# Mutating a nanobody against SoxY

A binder for this site on SoxY, the thiosulfate oxidation carrier protein of Methylocaldum, has to satisfy two kinds of chemistry at once. Aromatic and aliphatic groups, which gain from being buried, lie among charged and polar groups, which are costly to bury without a partner. They are spread over helices, strands and loops, so the binder must also follow an uneven surface.

No binder described here was made or assayed, and all structures and binding effects are computational predictions.

The target sequence: MAQSRRMFVRMLAMLPALVALWAPKFGKAVPRSRQRTEDSFGALLAETLAGASWIETDRIVLDVPDLAENGAIVPISVESRLPNTSRLLIFVEKNPKPLAARIHFPPGTDGFVSLRLKMNETSPILVIAESEGQFFGTQRIVRVMIGGCG

The starting design, a 125-residue nanobody: EVQLQASGGGFVQPGGSLRLSCAASGYTLSNYAVGWFRQAPGKEREFVSAIGAGSSGRTYYADSVKGRFTISRDNSKNTVYLQMNSLRAEDTATYYCAPVIIFGGRVFVLGYDYWGQGTQVTVSS

The two are predicted to dock like this:
């Protein structure tokens, strides 16, 4: 059962039979637990950010319509006003492949991108900028007209 | 991979208080959202509370602890705290902290395969 290679130790010892069996059943080597859900977006965020989270900021200017009449070509512009922005990541949570863009910036360049996204349905858009080894983020809900997406 | 260590557990009577600490060595904890979880013997691990990254991260609580527990962080000490007040017997558990992703009101524990030893909280008369 509790298989693992890890955590927990034992203190024990007491009973001869327990010692023989032991060890693994009384310690805290809990099975590796992961709060994996059927919500794959959280797993994607965790994998993409290598475990880090982001700091909410108003220093990322996200220009996107409140309502997209054609979800197949949603215009979006992103400007990072954070120092030394090295990457921008753009997620559309409800898309089948939520990581919609990953942009790398050479040192010394402005952190700006303008592009078009496909959005299958109304969804939050999460934009994350990497600045000097830290992640910052902002998000916006973009509504998509029903029947406008083919 | 960030490894967090919970501490500060102990024995306390019902109605009492404890403050747990969650610390990391070698990492800047303010870059991480942190969650507290607990597991009583024979039960599944359950969510207790979480706090977002940064100095003003939003806080979240399980319904069973709202109004009694307060999560906070002190970035100058690179530590996240869980202040537990009005403790009850059902709060008895091993408590763990872990880095999390918080989005859309959901708390997601990143492929965190090893939770460490945790810290035992026992509430008993």

Residues are numbered sequentially along each chain, not by an antibody scheme. In the starting model, the nanobody's CDR1 lay against the target's Gly51–Ser53 loop, while CDR3 supplied most of the nonpolar contact. Its Phe103 alone touched the target's Phe41, Trp54, Glu93, Pro124, Leu126 and Gln139. A script chose each mutation and applied it to the running best, initially the starting design.

## Candidate 1: Y112D

With Y112D in CDR3, the nanobody was expected to be a much weaker binder than the starting design. Tyr112 had no steady contact with the target, and the aspartate variant could not be placed with confidence. The mutation traded a large aromatic ring for a short, negatively charged side chain, but the contacts did not explain the loss.

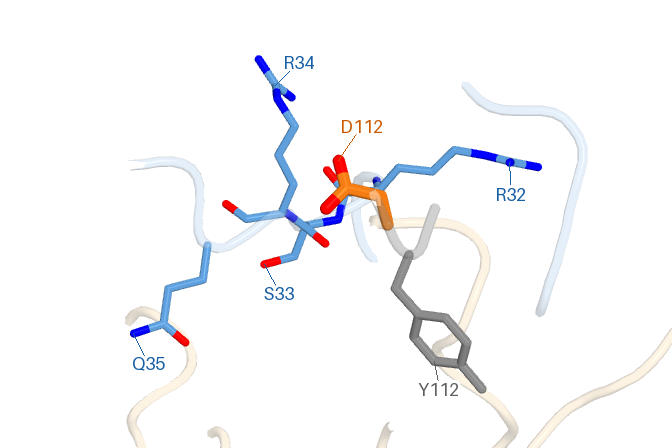
Y112D, overlaid on the earlier pose near target Arg32, Ser33, Arg34 and Gln35, with the old side chain gray, the new one orange and target residues blue. Dashes in these pictures mark polar contacts in a single prediction; the description keeps to bonds found in a majority of the models.

## Candidate 2: N31Y

N31Y, in CDR1, was expected to give a far weaker binder. Asn31 had made a backbone-to-backbone hydrogen bond with the target's Ser53 and another hydrogen bond to its Gln134. With tyrosine, no reliable pose emerged. Tyrosine can form hydrogen bonds, but its hydroxyl sits beyond a rigid ring, so it probably could not stand in for the compact amide.

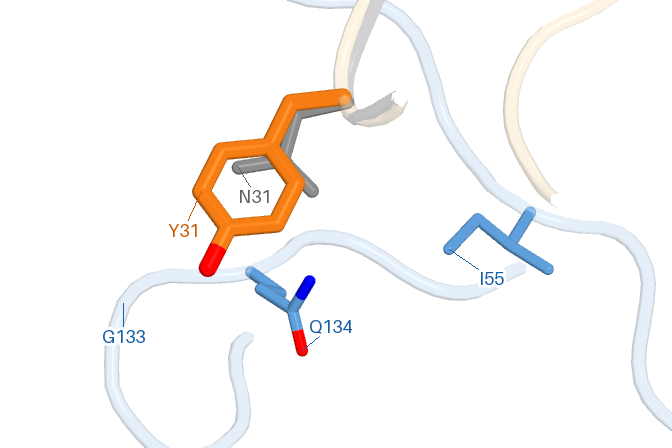
N31Y, overlaid on the earlier pose beside target Ile55, Gly133 and Gln134.

## Candidate 3: N31L

The prediction for N31L was also a much weaker binder, with an uncertain placement. Leucine is close to asparagine in size, but its side chain cannot form hydrogen bonds. Together with the tyrosine result, this suggested that the spot beside the target's Ser53 and Gln134 needed a side chain that was both small and polar.

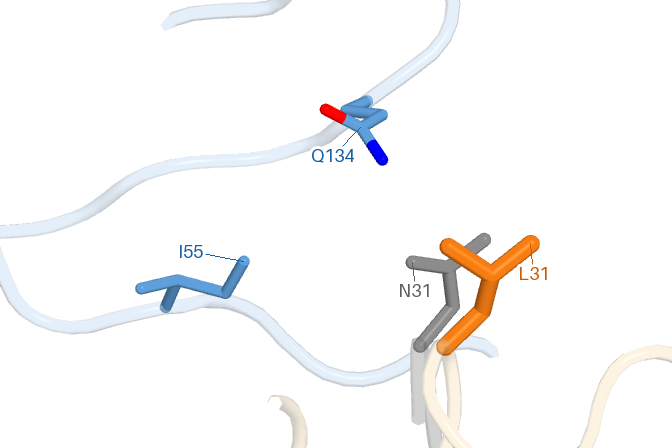
N31L beside target Ile55 and Gln134.

## Candidate 4: I101S

Shortening a CDR3 side chain with I101S was expected to produce a much weaker binder. Ile101 had rested against the target's Leu45, Ala46 and Trp54, a largely nonpolar patch, and the serine variant found no convincing pose. Serine would likely leave that patch poorly covered while offering a hydroxyl where partners were scarce.

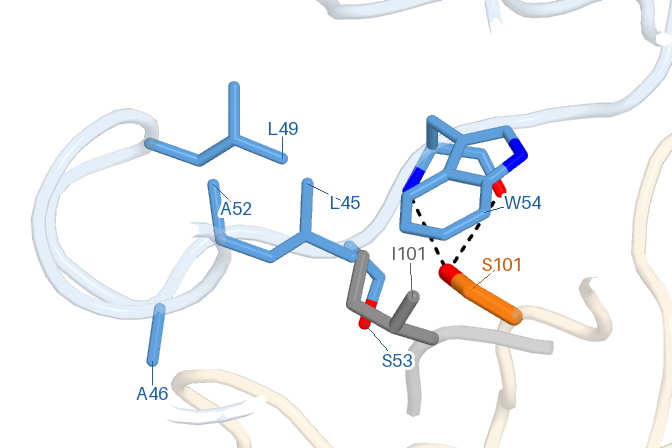
I101S among target Leu45, Ala46, Leu49 and Trp54.

## Candidate 5: G54S

G54S, in CDR2, was expected to make the nanobody a far weaker binder. Gly54 had only grazed the target's Ile55, and with serine the complex became uncertain. A glycine can matter despite making little contact, because it fits tight spaces and allows backbone angles that strain other residues. Either property may have been needed here.

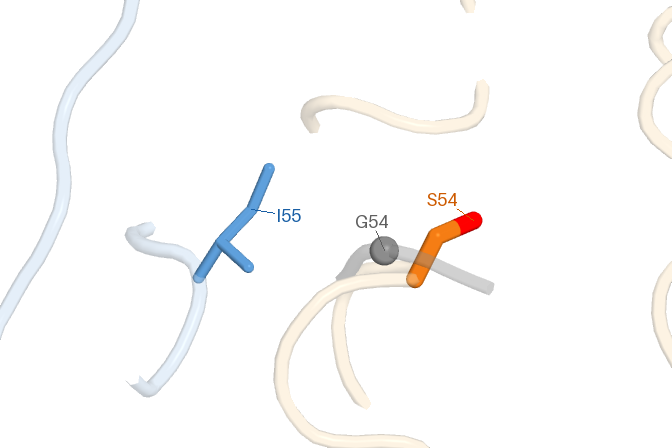
G54S, overlaid on the earlier pose near target Ile55.

## Candidate 6: S30W

With S30W in CDR1, the nanobody was expected to be about as strong a binder as before. Ser30 had no lasting contact, whereas Trp30 lay against the target's Ile55 and Gln134 in a shifted pose. The position evidently had room for a large ring, but the added contact brought no clear predicted gain, perhaps because the shift offset it. The mutation was not kept.

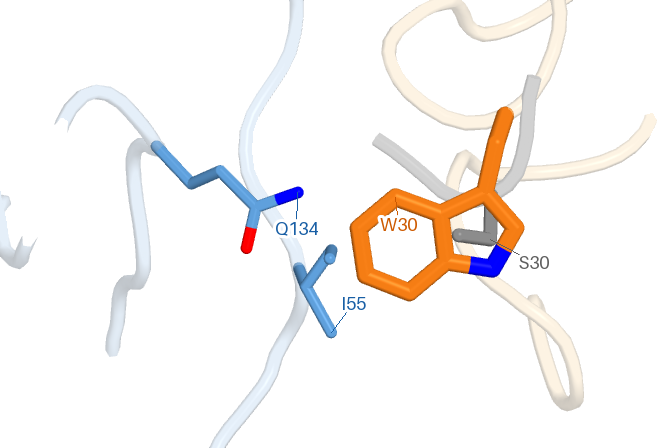
S30W beside target Ile55 and Gln134.

## Candidate 7: G54A

A much weaker binder was expected from G54A. Where the CDR2 glycine had brushed the target's Ile55, alanine left the model without a dependable pose. Since a lone methyl group fared as poorly as serine, the hydroxyl was unlikely to have been the problem. Even the smallest side chain seemed to crowd or strain this loop.

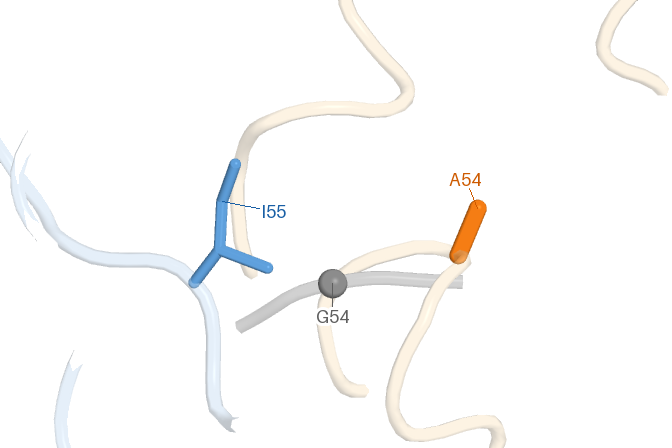
G54A near target Ile55.

## Candidate 8: I101H

I101H was expected to yield a far weaker binder. The packing of Ile101 against the target's Leu45, Ala46 and Trp54 gave way to an unresolved placement. Histidine supplies more bulk than serine, but it is flat and carries polar nitrogens. Both results pointed to a need for aliphatic surface at this CDR3 position.

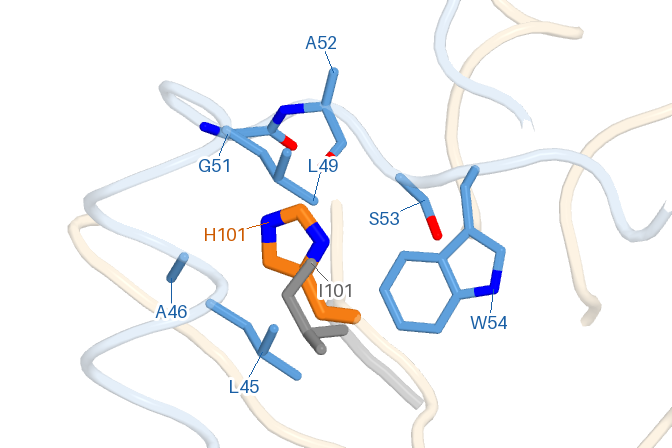
I101H, overlaid on the earlier pose among target Leu45, Ala46, Leu49 and Trp54.

## Candidate 9: V100I

The conservative CDR3 mutation V100I was expected to give a weaker binder. Val100 had made only glancing contact with the target's Ser53, and the isoleucine variant was not confidently positioned. So light a contact did not account for the result, although the extra carbon may have disturbed packing within the nanobody.

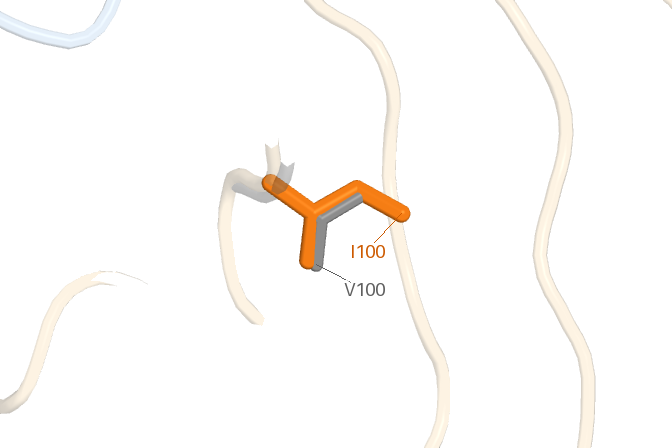
V100I, overlaid on the earlier pose, with no target residue near enough to draw.

## Candidate 10: R106K

With R106K, also in CDR3, a weaker binder was again expected. Arg106 had formed a salt bridge with the target's Glu93, and the lysine variant had no trustworthy pose. Lysine keeps the positive charge, but it is shorter and lacks the flat guanidinium group that can donate two hydrogen bonds to one carboxylate. Reach and geometry therefore seemed to matter alongside charge.

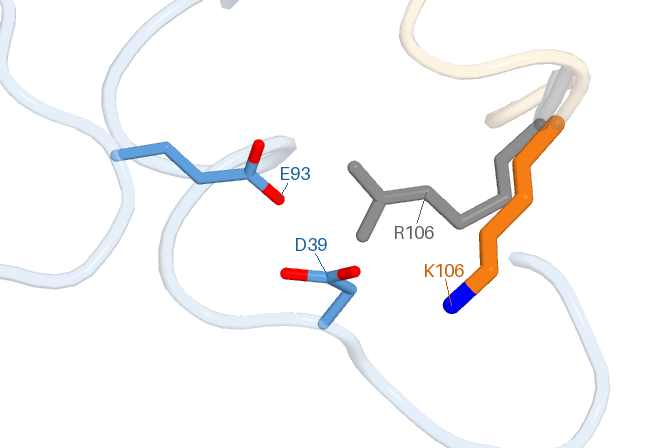
R106K near target Asp39 and Glu93.

## Candidate 11: L110V

L110V, in CDR3, was expected to make the nanobody a much stronger binder. Leu110 had touched only the target's Ala46, while Val110, in a shifted pose, packed against Gly42, Ala43 and Ala46. Those small residues leave a shallow face on a target helix, and the shorter valine plausibly let the loop settle closer to it. This candidate became the running best.

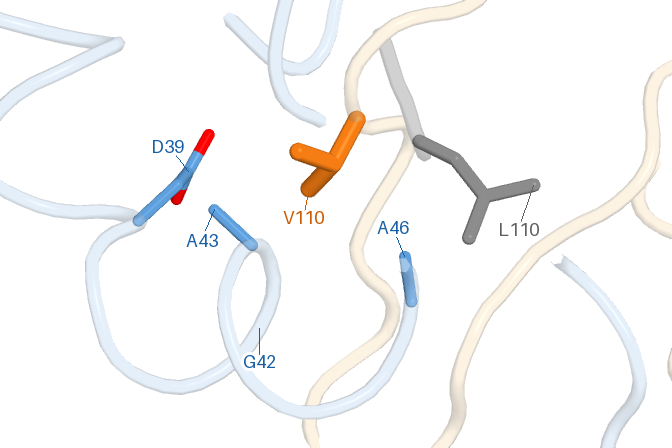
L110V beside target Asp39, Gly42, Ala43 and Ala46, with the old binder overlaid on the new pose.

## Candidate 12: F108W

Adding F108W in CDR3 was expected to give a far weaker binder than the running best. Phe108 had packed against the target's Asp39 and Gly42, but Trp108 only skimmed Glu38, Phe41 and Gly42 as the pose moved. The binder's Ile101 exchanged target Ala46 for Gly42, and its Ala33 and Gly104 gained backbone hydrogen bonds to target Ser53 and Gln139, respectively. These did not compensate, and the larger ring was probably too bulky to seat against the helix.

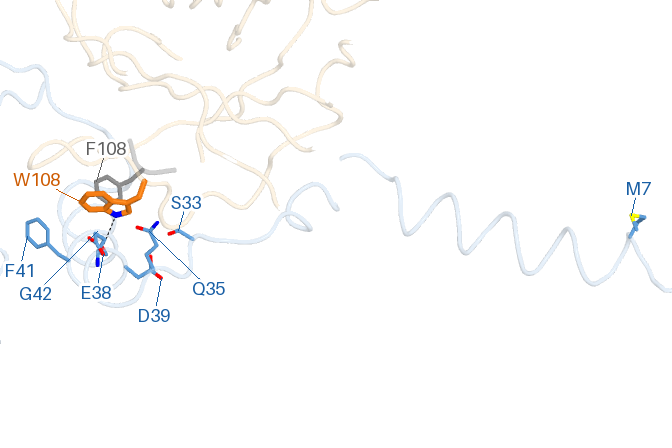
F108W near target Glu38, Asp39, Phe41 and Gly42.

## Candidate 13: V109F

At the neighboring position, V109F was expected to produce a weaker binder. Val109 had leaned on the target's Met7, whereas Phe109 found no steady partner. The pose shifted, and the binder's Ala33 and Val100 gained backbone hydrogen bonds to target Ser53. The ring may have unsettled CDR3, at a cost that those bonds did not repay.

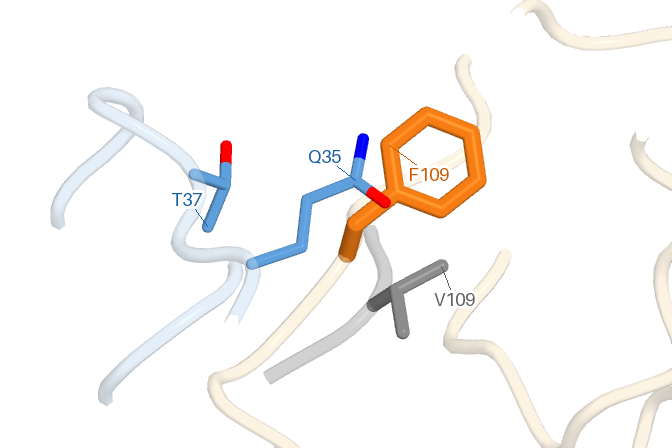
V109F near target Gln35 and Thr37, with the old binder overlaid on the new pose.

## Candidate 14: Y112D

Y112D, now combined with L110V, was expected to give a much stronger binder than the running best. Neither Tyr112 nor Asp112 held a steady target contact, but the pose shifted. The binder's Phe108 gained packing against target Ala43 and Ala46, while its Val110 left Ala43 and gained Gly51.

The benefit thus seemed indirect, perhaps arising from the way CDR3 was seated. The same mutation had been strongly unfavorable alongside Leu110, so its predicted effect depended on the residue two positions away. L110V+Y112D became the running best.

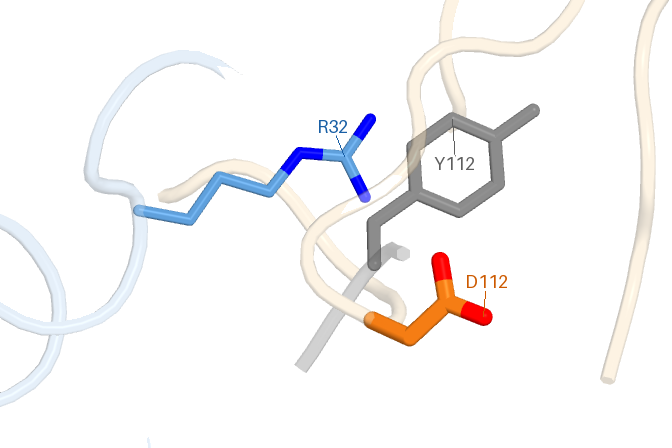
Y112D near target Arg32, with the old binder overlaid on the new pose.

## Candidate 15: G111I

G111I left the nanobody expected to be neither a stronger nor a weaker binder. Gly111, in CDR3, had no persistent contact, and Ile111 just reached the target's Arg32. In the shifted pose, the binder's Tyr60 met target Phe26 and its Phe108 met Gln35. Unlike Gly54, this glycine appeared replaceable, but the mutation offered no clear advantage and was not carried forward.

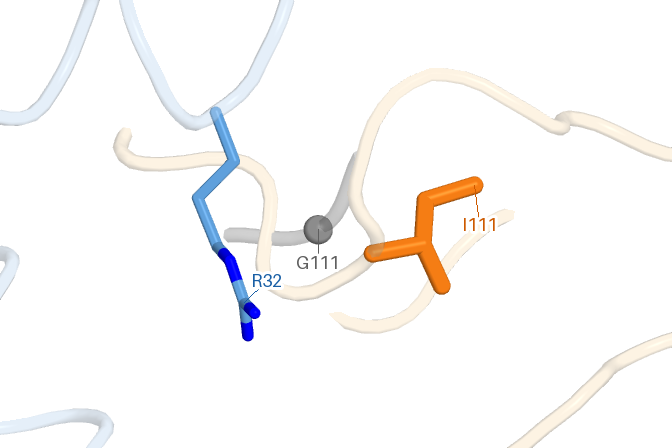
G111I near target Arg32.

## Candidate 16: A33P

A far weaker binder was expected with A33P in CDR1. Ala33 had lightly touched the target's Ser53, and the proline variant lacked a credible pose. Proline removes the backbone NH and restricts the chain, which could have distorted the nearby stretch where Asn31 and Tyr32 met the target loop.

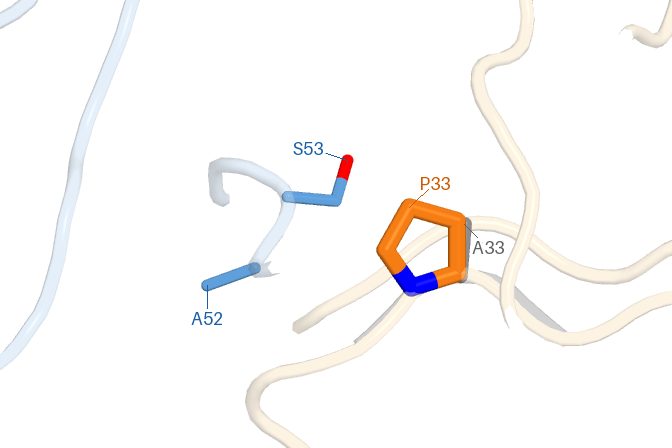
A33P, overlaid on the earlier pose beside target Ala52 and Ser53.

## Candidate 17: V110Q

V110Q was expected to turn the running best into a much weaker binder. Val110 had been packed against the target's Gly51, and with glutamine the placement became doubtful. Glutamine is longer than valine and is polar. As leucine had also fared worse than valine, a compact nonpolar side chain seemed the best fit.

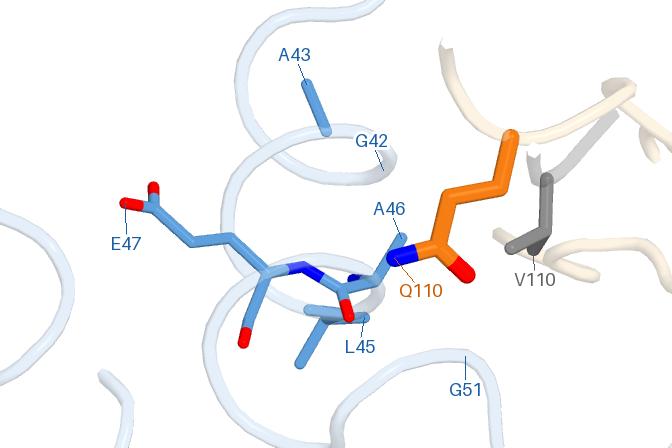
V110Q, overlaid on the earlier pose near target Gly42, Ala43, Ala46 and Gly51.

## Candidate 18: F108L

With F108L, the nanobody was expected to be a far weaker binder. Phe108 had covered the target's Arg36, Gly42, Ala43 and Ala46, while Leu108 kept no steady contact and the nanobody adopted a different pose. Leucine is hydrophobic but lacks a broad, flat face. Taken with the tryptophan result, this suggested that the helix suited the particular size and shape of a phenyl ring.

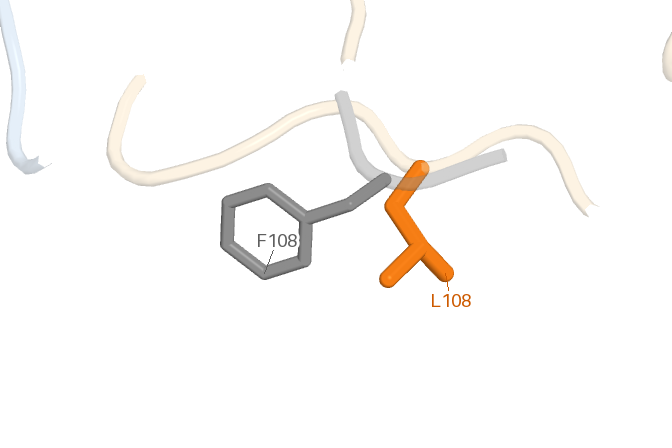
F108L, with the old binder overlaid on the new pose and no target residue near enough to draw.

## The final design

The best design overall carried L110V+Y112D. It had a confidently modelled interface and was expected to be a much stronger binder than the starting design.

The final sequence: EVQLQASGGGFVQPGGSLRLSCAASGYTLSNYAVGWFRQAPGKEREFVSAIGAGSSGRTYYADSVKGRFTISRDNSKNTVYLQMNSLRAEDTATYYCAPVIIFGGRVFVVGDDYWGQGTQVTVSS

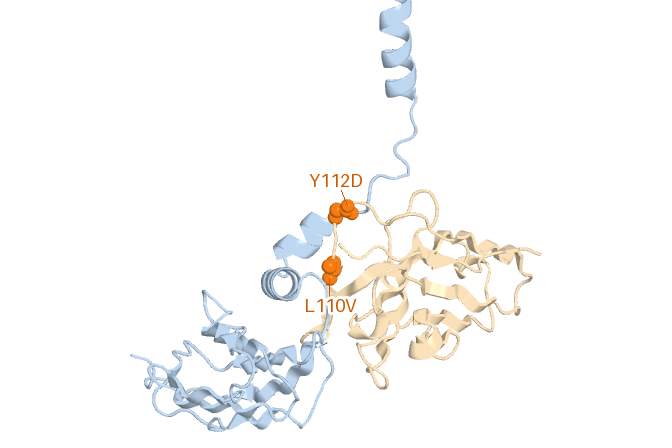
The whole final complex, with the target pale blue, the binder pale orange and the L110V+Y112D side chains as orange spheres.

## What SoxY wants from a binder

The predictions favor a nonpolar center built from the binder's CDR3. Ile101 supplied aliphatic bulk against target Leu45, Ala46 and Trp54. Phe103 contacted the most target residues, including Phe41, Leu45, Trp54, Pro124 and Leu126, although it was never mutated. Position 108 favored phenylalanine over the helix at target Gly42, Ala43 and Ala46, and position 110 favored a compact valine beside target Gly51.

Around that center, the predictions favor precisely fitted polar groups. The binder's Asn31 hydrogen-bonded to target Ser53 and Gln134, next to the packing of Tyr32 on target Gly51 and Ala52. Its Arg106 formed salt bridges with target Asp39 and Glu93 in the final model. Aspartate was favored at binder position 112 with Val110, but not with Leu110.

The predictions argue against polar replacements at binder positions 101 and 110, a side chain at 54, proline at 33, and added bulk at 100, 108 or 109. They also disfavor leucine at 31 or 108, tyrosine at 31 and lysine at 106. Larger residues were tolerated at 30 and 111, but their extra contacts brought no clear improvement in predicted binding.